The target is a HEAT repeat domain-containing protein.

Target sequence: MSLVELIAQADARGLAASGLACSDRCVPLVYEDDDLLRPLWAHLADGSDWSESLEKARAALTTVDPGEDEAALLVRRMLEEAPAERSGEALREWADACSLAALQVHRLLDPATEDTAPAADAAEDRDGGTEETSSPLVAAELRRQTVVLELVAEHGANGLRRALDVSIEGRRVLQAVVSRRARSQG

Starting binder, a minibinder of 63 residues: SPLSKEEIQKIKDAYYLIQAIESLIKEYYKILKEGNESYEEELKFQAEIIKFFIKELEKVLSE

Predicted complex (target, then binder):
């Protein structure tokens, strides 16, 4: 089943988990601490309202200037557009937008292709699967998004811990990329 | 005696690279375990990333 089909079929929990995981993997671009979004995972796990914690995460981001970095601006938008209520069409639209944004972030940051024209549409990558992408980081992100959606589809709330673990693993990869880019630019 | 700021940053860079390599290797083995059909291209892409990060770690350690 393609990533597009998985998102289309996901329930509210799957959509929220996917959007949160995509955002969380990309946090190193916009924030130094790795616990910025952890309260959102807790609210997702127990079903409680996340609107207050979402506003706190947004407030923390305003203390850091993204500059003009396209990847950082994409990540900020993912968090700014997160819905206060985890239901309805807004949640689906947000999850879909986060999927596309996270793929574009990985494309922009791929060390093997970072000078290439901004390249293929993220929507095309989702349709073509990992074999069509020229970016190894994009291929890995496609697999991570697929795994998160499958975990929640199969296990419901019981899949959330493993979905978080996948996101922690992906974040480590982007953290290393961000750290190395900062040294090469400075 | 304490580490310099430069030494601390070098250690942080190595730490992040080691964590990324560990995560990528875990994912590599998950692909391999699930592998049947056409997983060879996914494994090639994953290996390419792992090799890239190993080279980056070698650079940090030789700085």
């Amino acid at each position: 089943m393609s990533l597009v089909e998985l998102i289309a079929q996901a329930d509210a929990r799957g959509l929220a988990a996917s959007g949160l995981a995509c955002s969380d993997r990309c946090v190193p671009l916009v924030y130094e601490d790795d616990d910025l979004l952890r309260p959102l995972w807790a609210h997702l796990a127990d079903g409680s309202d996340w609107s207050e914690s979402l506003e706190k995460a947004r407030a923390a981001l305003t203390t850091v200037d993204p500059g003009e970095d396209e990847a950082a601006l994409l990540v900020r938008r993912m968090l700014e557009e997160a819905p206060a209520e985890r239901s309805g069409e807004a949640l689906r639209e947000w999850a879909d937008a986060c999927s596309l944004a996270a793929l574009q972030v990985h494309r922009l940051l791929d060390p093997a292709t970072e000078d290439t024209a901004p390249a293929a549409d993220a929507a095309e990558d989702r349709d073509g699967g990992t074999e069509e992408t020229s970016s190894p980081l994009v291929a890995a992100e496609l697999r991570r998004q697929t795994v998160v959606l499958e975990l929640v589809a199969e296990h419901g709330a019981n899949g959330l811990r493993r979905a978080l673990d996948v996101s922690i693993e992906g974040r480590r990869v982007l953290q290393a990329v961000v750290s190395r880019r900062a040294r090469s630019q400075g | 005696s304490p580490l310099s700021k430069e030494e601390i940053q070098k250690i942080k860079d190595a730490y992040y690279l080691i964590q990324a390599i560990e995560s990528l290797i875990k994912e590599y083995y998950k692909i391999l375990k699930e592998g049947n059909e056409s997983y060879e291209e996914e494994l090639k892409f994953q290996a390419e990333i792992i090799k890239f990060f190993i080279k980056e770690l070698e650079k940090v350690l030789s700085e």

Every structure and binding effect described here is computed, and none has been measured.

What happens when the starting binder takes the swaps F53I and E63K?

Prediction: Affinity decreases sharply. Phe53, on the binder's second helix, rests against the target's Val173, Ala176 and Val177, while the binder's last residue, Glu63, forms a salt bridge with target Arg183. Isoleucine may cover that nonpolar patch less well, and lysine could repel the arginine. The variant has no reliable modelled pose, so both explanations are inferences.

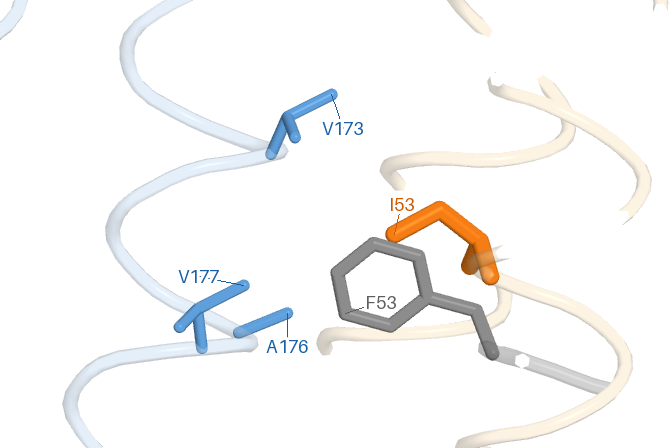
F53I beside target Val173, Ala176 and Val177, with the old side chain in gray, the new in orange and target residues in blue. Throughout, dashed lines are the polar contacts of just the one model drawn; a bond that most other predictions lack is treated as absent in the text.

How do I49L and E56I fare?

Prediction: This pair underperforms the starting design in silico. Binder Leu49 keeps isoleucine's contact with target Pro136 and trades Leu137 for Ala140. Ile56, however, only grazes target Arg180, where glutamate made a salt bridge, and binder Glu27 also loses its bridge to target Arg144. The missing charge pairs are a plausible cause.

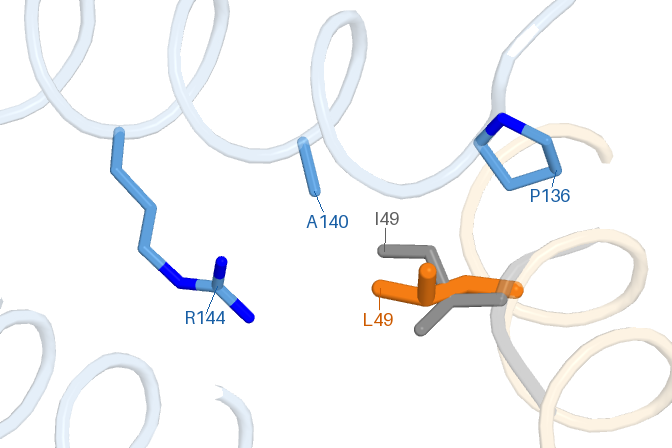
I49L with target Pro136, Ala140 and Arg144, the old binder overlaid on the new pose.

What if E56I comes with F53Y?

Prediction: The combination is heavily damaging, and no convincing pose emerges. Tyrosine brings a hydroxyl to the nonpolar patch around target Val173, where it may lack a hydrogen-bond partner, and Ile56 again cannot pair with target Arg180.

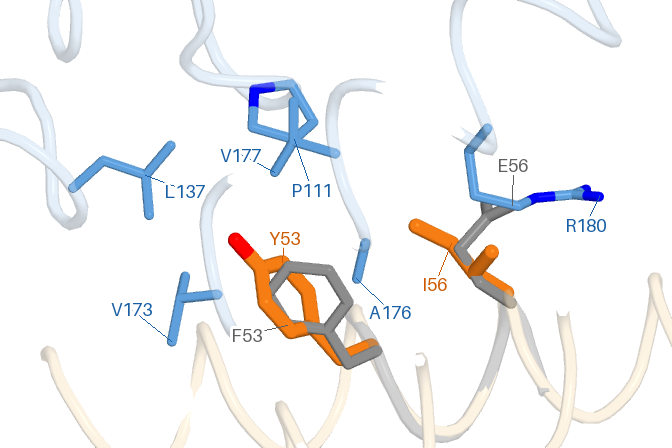
F53Y and E56I overlaid on the earlier pose, near target Val173, Ala176, Val177 and Arg180.

What do D13I and I31M do on the first helix?

Prediction: They make a much poorer binder, with no dependable pose. Binder Asp13 hydrogen-bonds to target Ser179 and forms a salt bridge with Arg183, and isoleucine can do neither. Binder Ile31 leans on target Arg143, a contact that flexible methionine might hold less well.

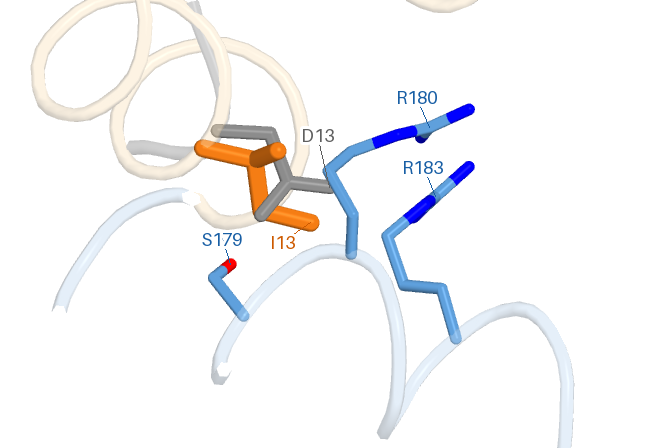
D13I with target Ser179, Arg180 and Arg183.

And D13K together with Y16T?

Prediction: Affinity falls steeply, and the model cannot place the binder with confidence. Lysine would put a positive charge near target Arg180 and Arg183. Threonine is probably too small to span target Gln175, Ala176 and Ser179 as binder Tyr16 does, though its share of the loss is unknown.

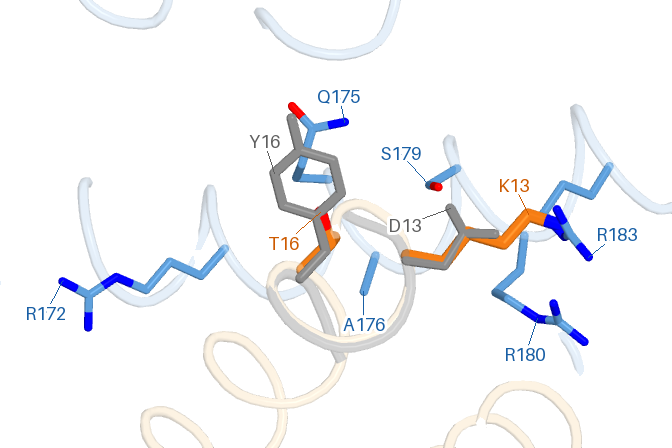
D13K and Y16T overlaid on the earlier pose, near target Gln175, Ala176, Ser179 and Arg183.

What comes of A20R and S38N?

Prediction: The variant badly underperforms in silico and lacks a trustworthy pose. Binder Ala20 sits against target Val173, where a long, charged arginine may not fit. Binder Ser38 lies in a loop with no lasting target contact, making A20R the likelier cause.

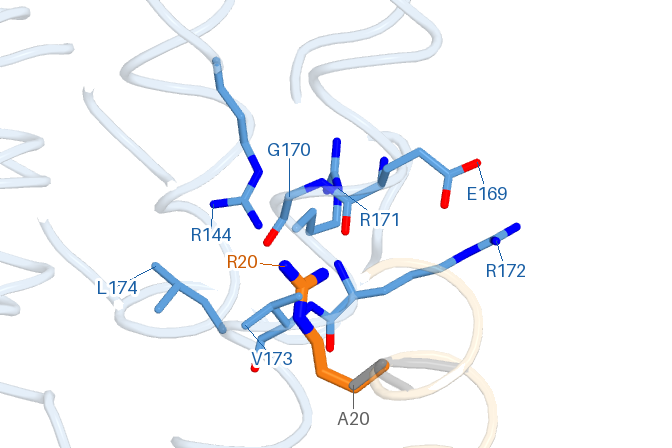
A20R overlaid on the earlier pose, among target residues including Arg144, Glu169, Arg172 and Val173.

Where do K26R and E42K lead?

Prediction: Affinity increases greatly, and this variant becomes the running best. Binder Arg26, like the lysine before it, pairs with target Glu169 while sitting near the like-charged Arg172. On the second helix, Glu42 only brushed target Thr130, and Lys42 has no steady partner. Binder Ala20 loses its contact with target Val173. These contacts do not explain the gain.

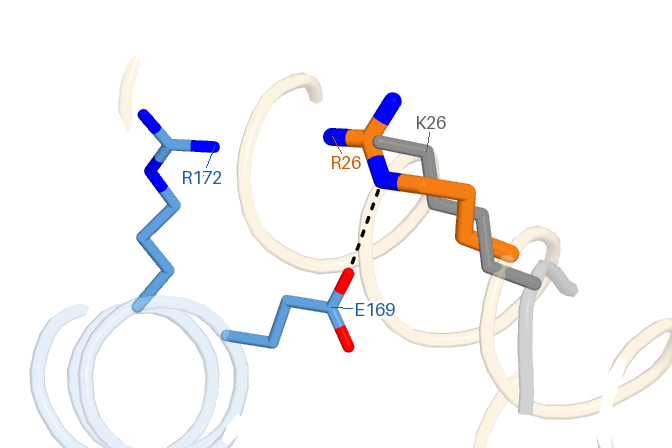
K26R with target Glu169 and Arg172.

With K26R and E42K carried forward, what do E27D and E63Y do?

Prediction: They are severely damaging, leaving no reliable pose. Binder Glu27 forms a salt bridge with target Arg144 despite lying near the acidic Glu169, and the shorter aspartate may position its charge less well. Binder Glu63 only skims target Arg180 in the running best, but tyrosine removes another negative charge near the target's arginines.

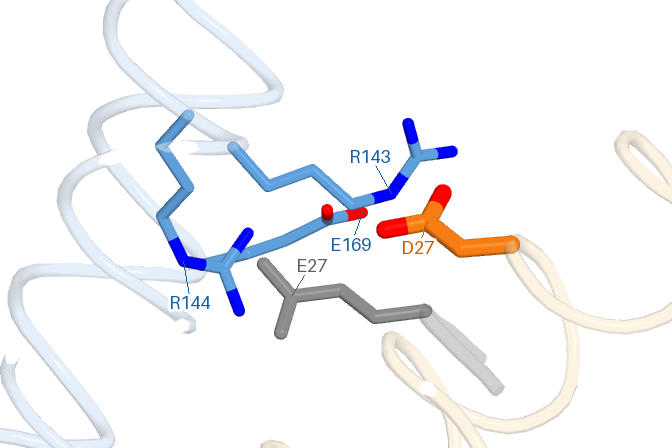
E27D with target Arg143, Arg144 and Glu169.

How about the amide swaps E27Q and E48Q?

Prediction: The result is a far poorer binder than the running best. Binder Gln27 rests on target Glu169 but loses the salt bridge to Arg144, and Gln48 gives up glutamate's contact with target Pro136. Binder Arg26 and Lys30 also lose their bridges to Glu169. A new hydrogen bond from binder Gln9 to target Ser179 apparently cannot offset this thinner network of charges.

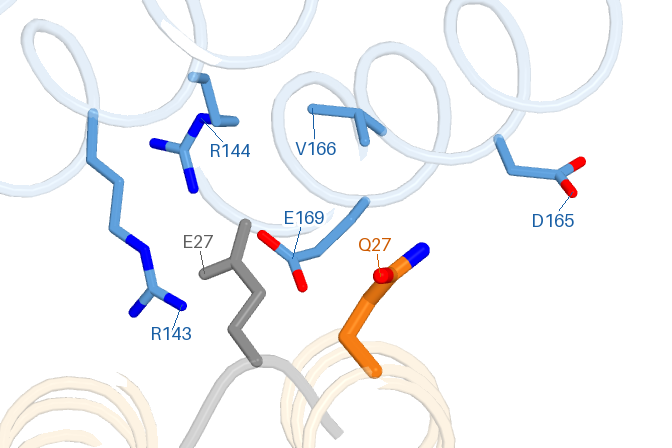
E27Q with target Arg143, Arg144, Asp165, Val166 and Glu169.

What happens with I49L and F52L?

Prediction: This variant outperforms the running best in silico and replaces it. Binder Leu49 keeps the contacts with target Pro136 and Leu137. Leu52 gives up phenylalanine's contact with target Pro111 and just grazes Pro136. Meanwhile, the binder's Asp13, Leu17 and Ala20 gain contacts with target Arg180, Ala176 and Val173, respectively, so the leucines may let the first helix settle closer. I49L was also in the second trial's poorer variant, so its own effect is unclear.

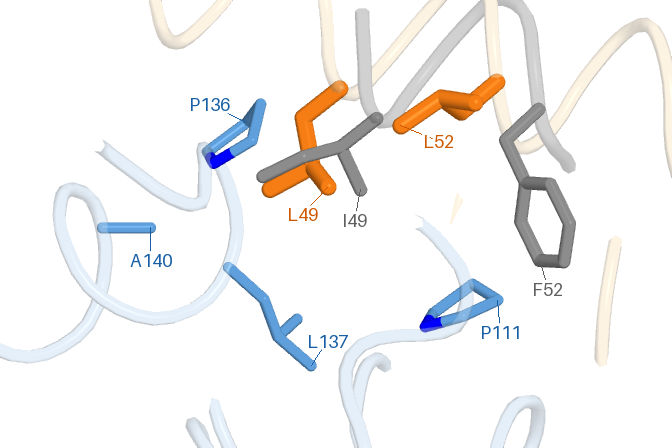
I49L and F52L with target Pro111, Pro136, Leu137 and Ala140.

Keeping both leucines, what do D13E and S23Y bring?

Prediction: Affinity decreases. Binder Glu13 keeps the salt bridges to target Arg180 and Arg183 but loses aspartate's hydrogen bond to Ser179. Binder Tyr23 trades serine's hydrogen bond with target Glu169 for one with Arg144, and also lies against Glu169, Gly170 and Val173. The larger side chains reach more of the target but may fit it less comfortably.

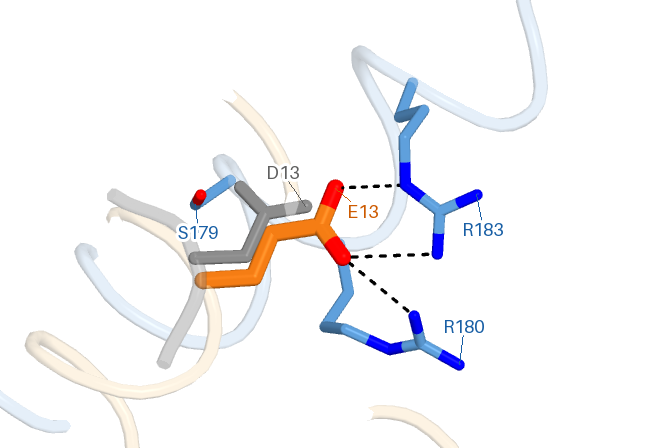
D13E with target Ser179, Arg180 and Arg183.

What about L17F with E56D?

Prediction: The pair is advantageous, and the variant takes over as the running best. Binder Leu17 touched target Ala176 and Arg180, and Phe17 extends that coverage to Ser179 and Arg183. Binder Asp56 preserves the salt bridge to Arg180, although Asp13 loses its own bridge to that residue. An aromatic ring suits the long side chains of arginines, which may explain the gain, but neither swap is tested alone.

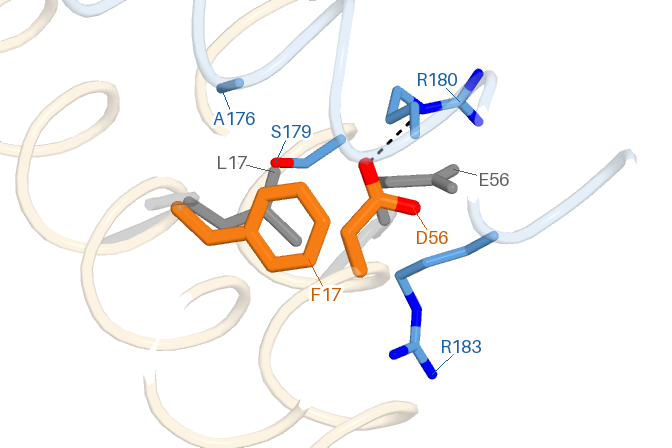
L17F and E56D with target Ala176, Ser179, Arg180 and Arg183.

With Phe17 and Asp56 retained, how do D13A and L52V fare?

Prediction: They underperform the running best in silico. Binder Ala13 can make neither the hydrogen bond to target Ser179 nor the salt bridge to Arg183. Binder Leu52 now rests on target Arg180, which the shorter valine scarcely reaches. Either loss could matter.

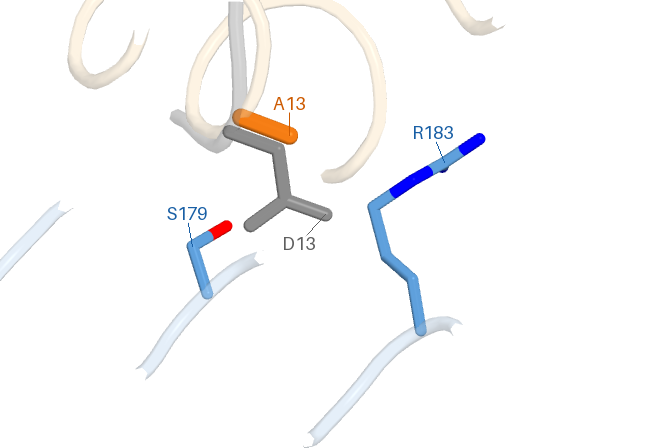
D13A with target Ser179 and Arg183.

What follows from Y16N and S23A?

Prediction: Both are tolerated together, with about the same affinity, so the running best stands. Binder Asn16 keeps tyrosine's contact with target Gln175 and adds a hydrogen bond to Ser179. Ala23 lies against target Glu169, as serine did, and also touches Arg172. Neither the ring nor the serine hydroxyl seems essential here.

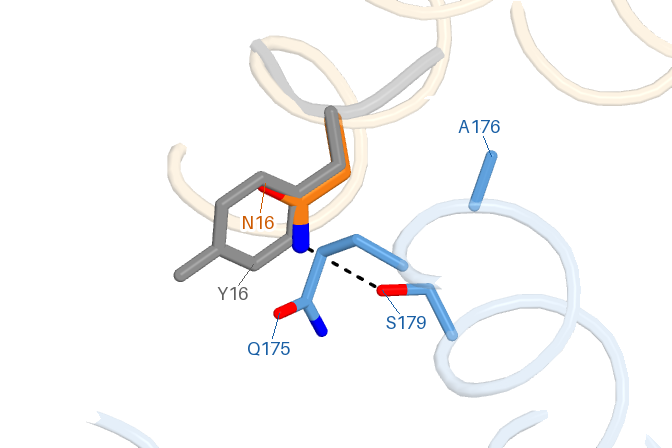
Y16N with target Gln175, Ala176 and Ser179.

What if E27D is paired with E41H?

Prediction: This makes a poorer binder. Binder Asp27 forms salt bridges with both Arg143 and Arg144 of the target, but stops resting on Glu169 while staying near its charge. Binder Glu41 only brushed target Glu131, whereas His41 hydrogen-bonds to Glu132. The added contacts do not explain the decline, though both variants carrying E27D fare worse.

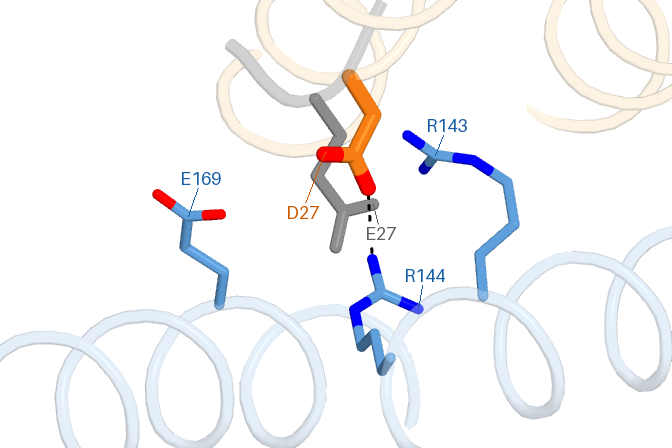
E27D with target Arg143, Arg144 and Glu169.

How does S23A do alongside K30Y?

Prediction: Affinity is essentially unchanged, and the running best stays. Binder Ala23 again keeps the contact with target Glu169. Tyr30 loses lysine's salt bridge to Glu169 and makes only glancing contact with it and Arg143, suggesting that this bridge is dispensable.

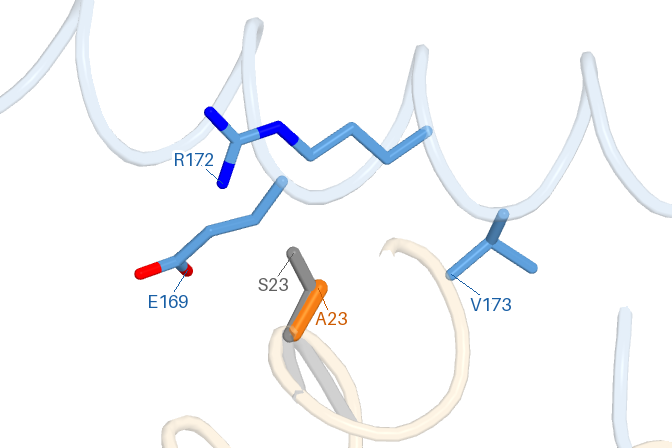
S23A with target Glu169, Arg172 and Val173.

What do I8R and Y16N do?

Prediction: The variant performs about level with the running best in silico and is not carried forward. Binder position 8 has no steady target contact as either isoleucine or arginine. Asn16 again touches target Gln175 and hydrogen-bonds to Ser179, which may make up for the lost ring.

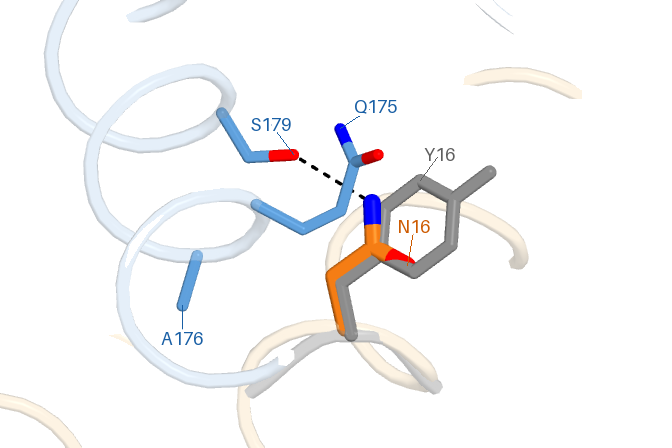
Y16N with target Gln175, Ala176 and Ser179.

The overall best design comes from the twelfth trial and carries L17F, K26R, E42K, I49L, F52L and E56D. It is a far better predicted binder than the start, with a confidently modelled interface.

Final sequence: SPLSKEEIQKIKDAYYFIQAIESLIREYYKILKEGNESYEEKLKFQAELIKLFIKDLEKVLSE

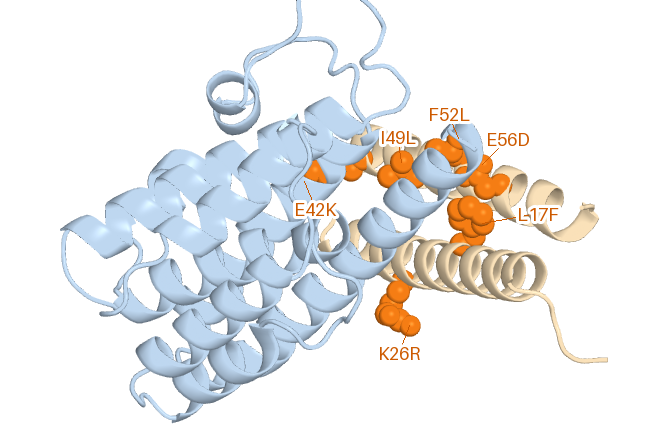
The final complex, with the target in pale blue, the binder in pale orange and side chains that differ from the start as orange spheres.

The predictions favor a binder that meets this target's arginines with well-placed acids: Asp13 for target Arg183 and Ser179, Glu27 for Arg144, and aspartate or glutamate at 56 for Arg180. Binder Glu34 and Glu63 add salt bridges to target Arg143 and Arg183. Length may matter along with charge, since variants carrying Glu13 or Asp27 fare worse.

Between the charges, the favored design uses nonpolar side chains. Its Phe17 covers the target from Ala176 to Arg183, Leu24 meets Val173, Phe53 meets Ala176, Leu52 meets Arg180, and Phe45 and Leu49 lie around Pro136. Arg26 and Lys42 accompany the largest predicted gain, for unclear reasons. Binder positions 8, 16, 23 and 30 allow some latitude, with Arg8, Asn16, Ala23 and Tyr30 all tolerated.

The predictions argue against removing the acids at binder positions 13, 27 and 56, replacing Phe53 with isoleucine or tyrosine, and putting bulky residues at 20 or 23. Because every trial changes two residues at once, these preferences remain inferences.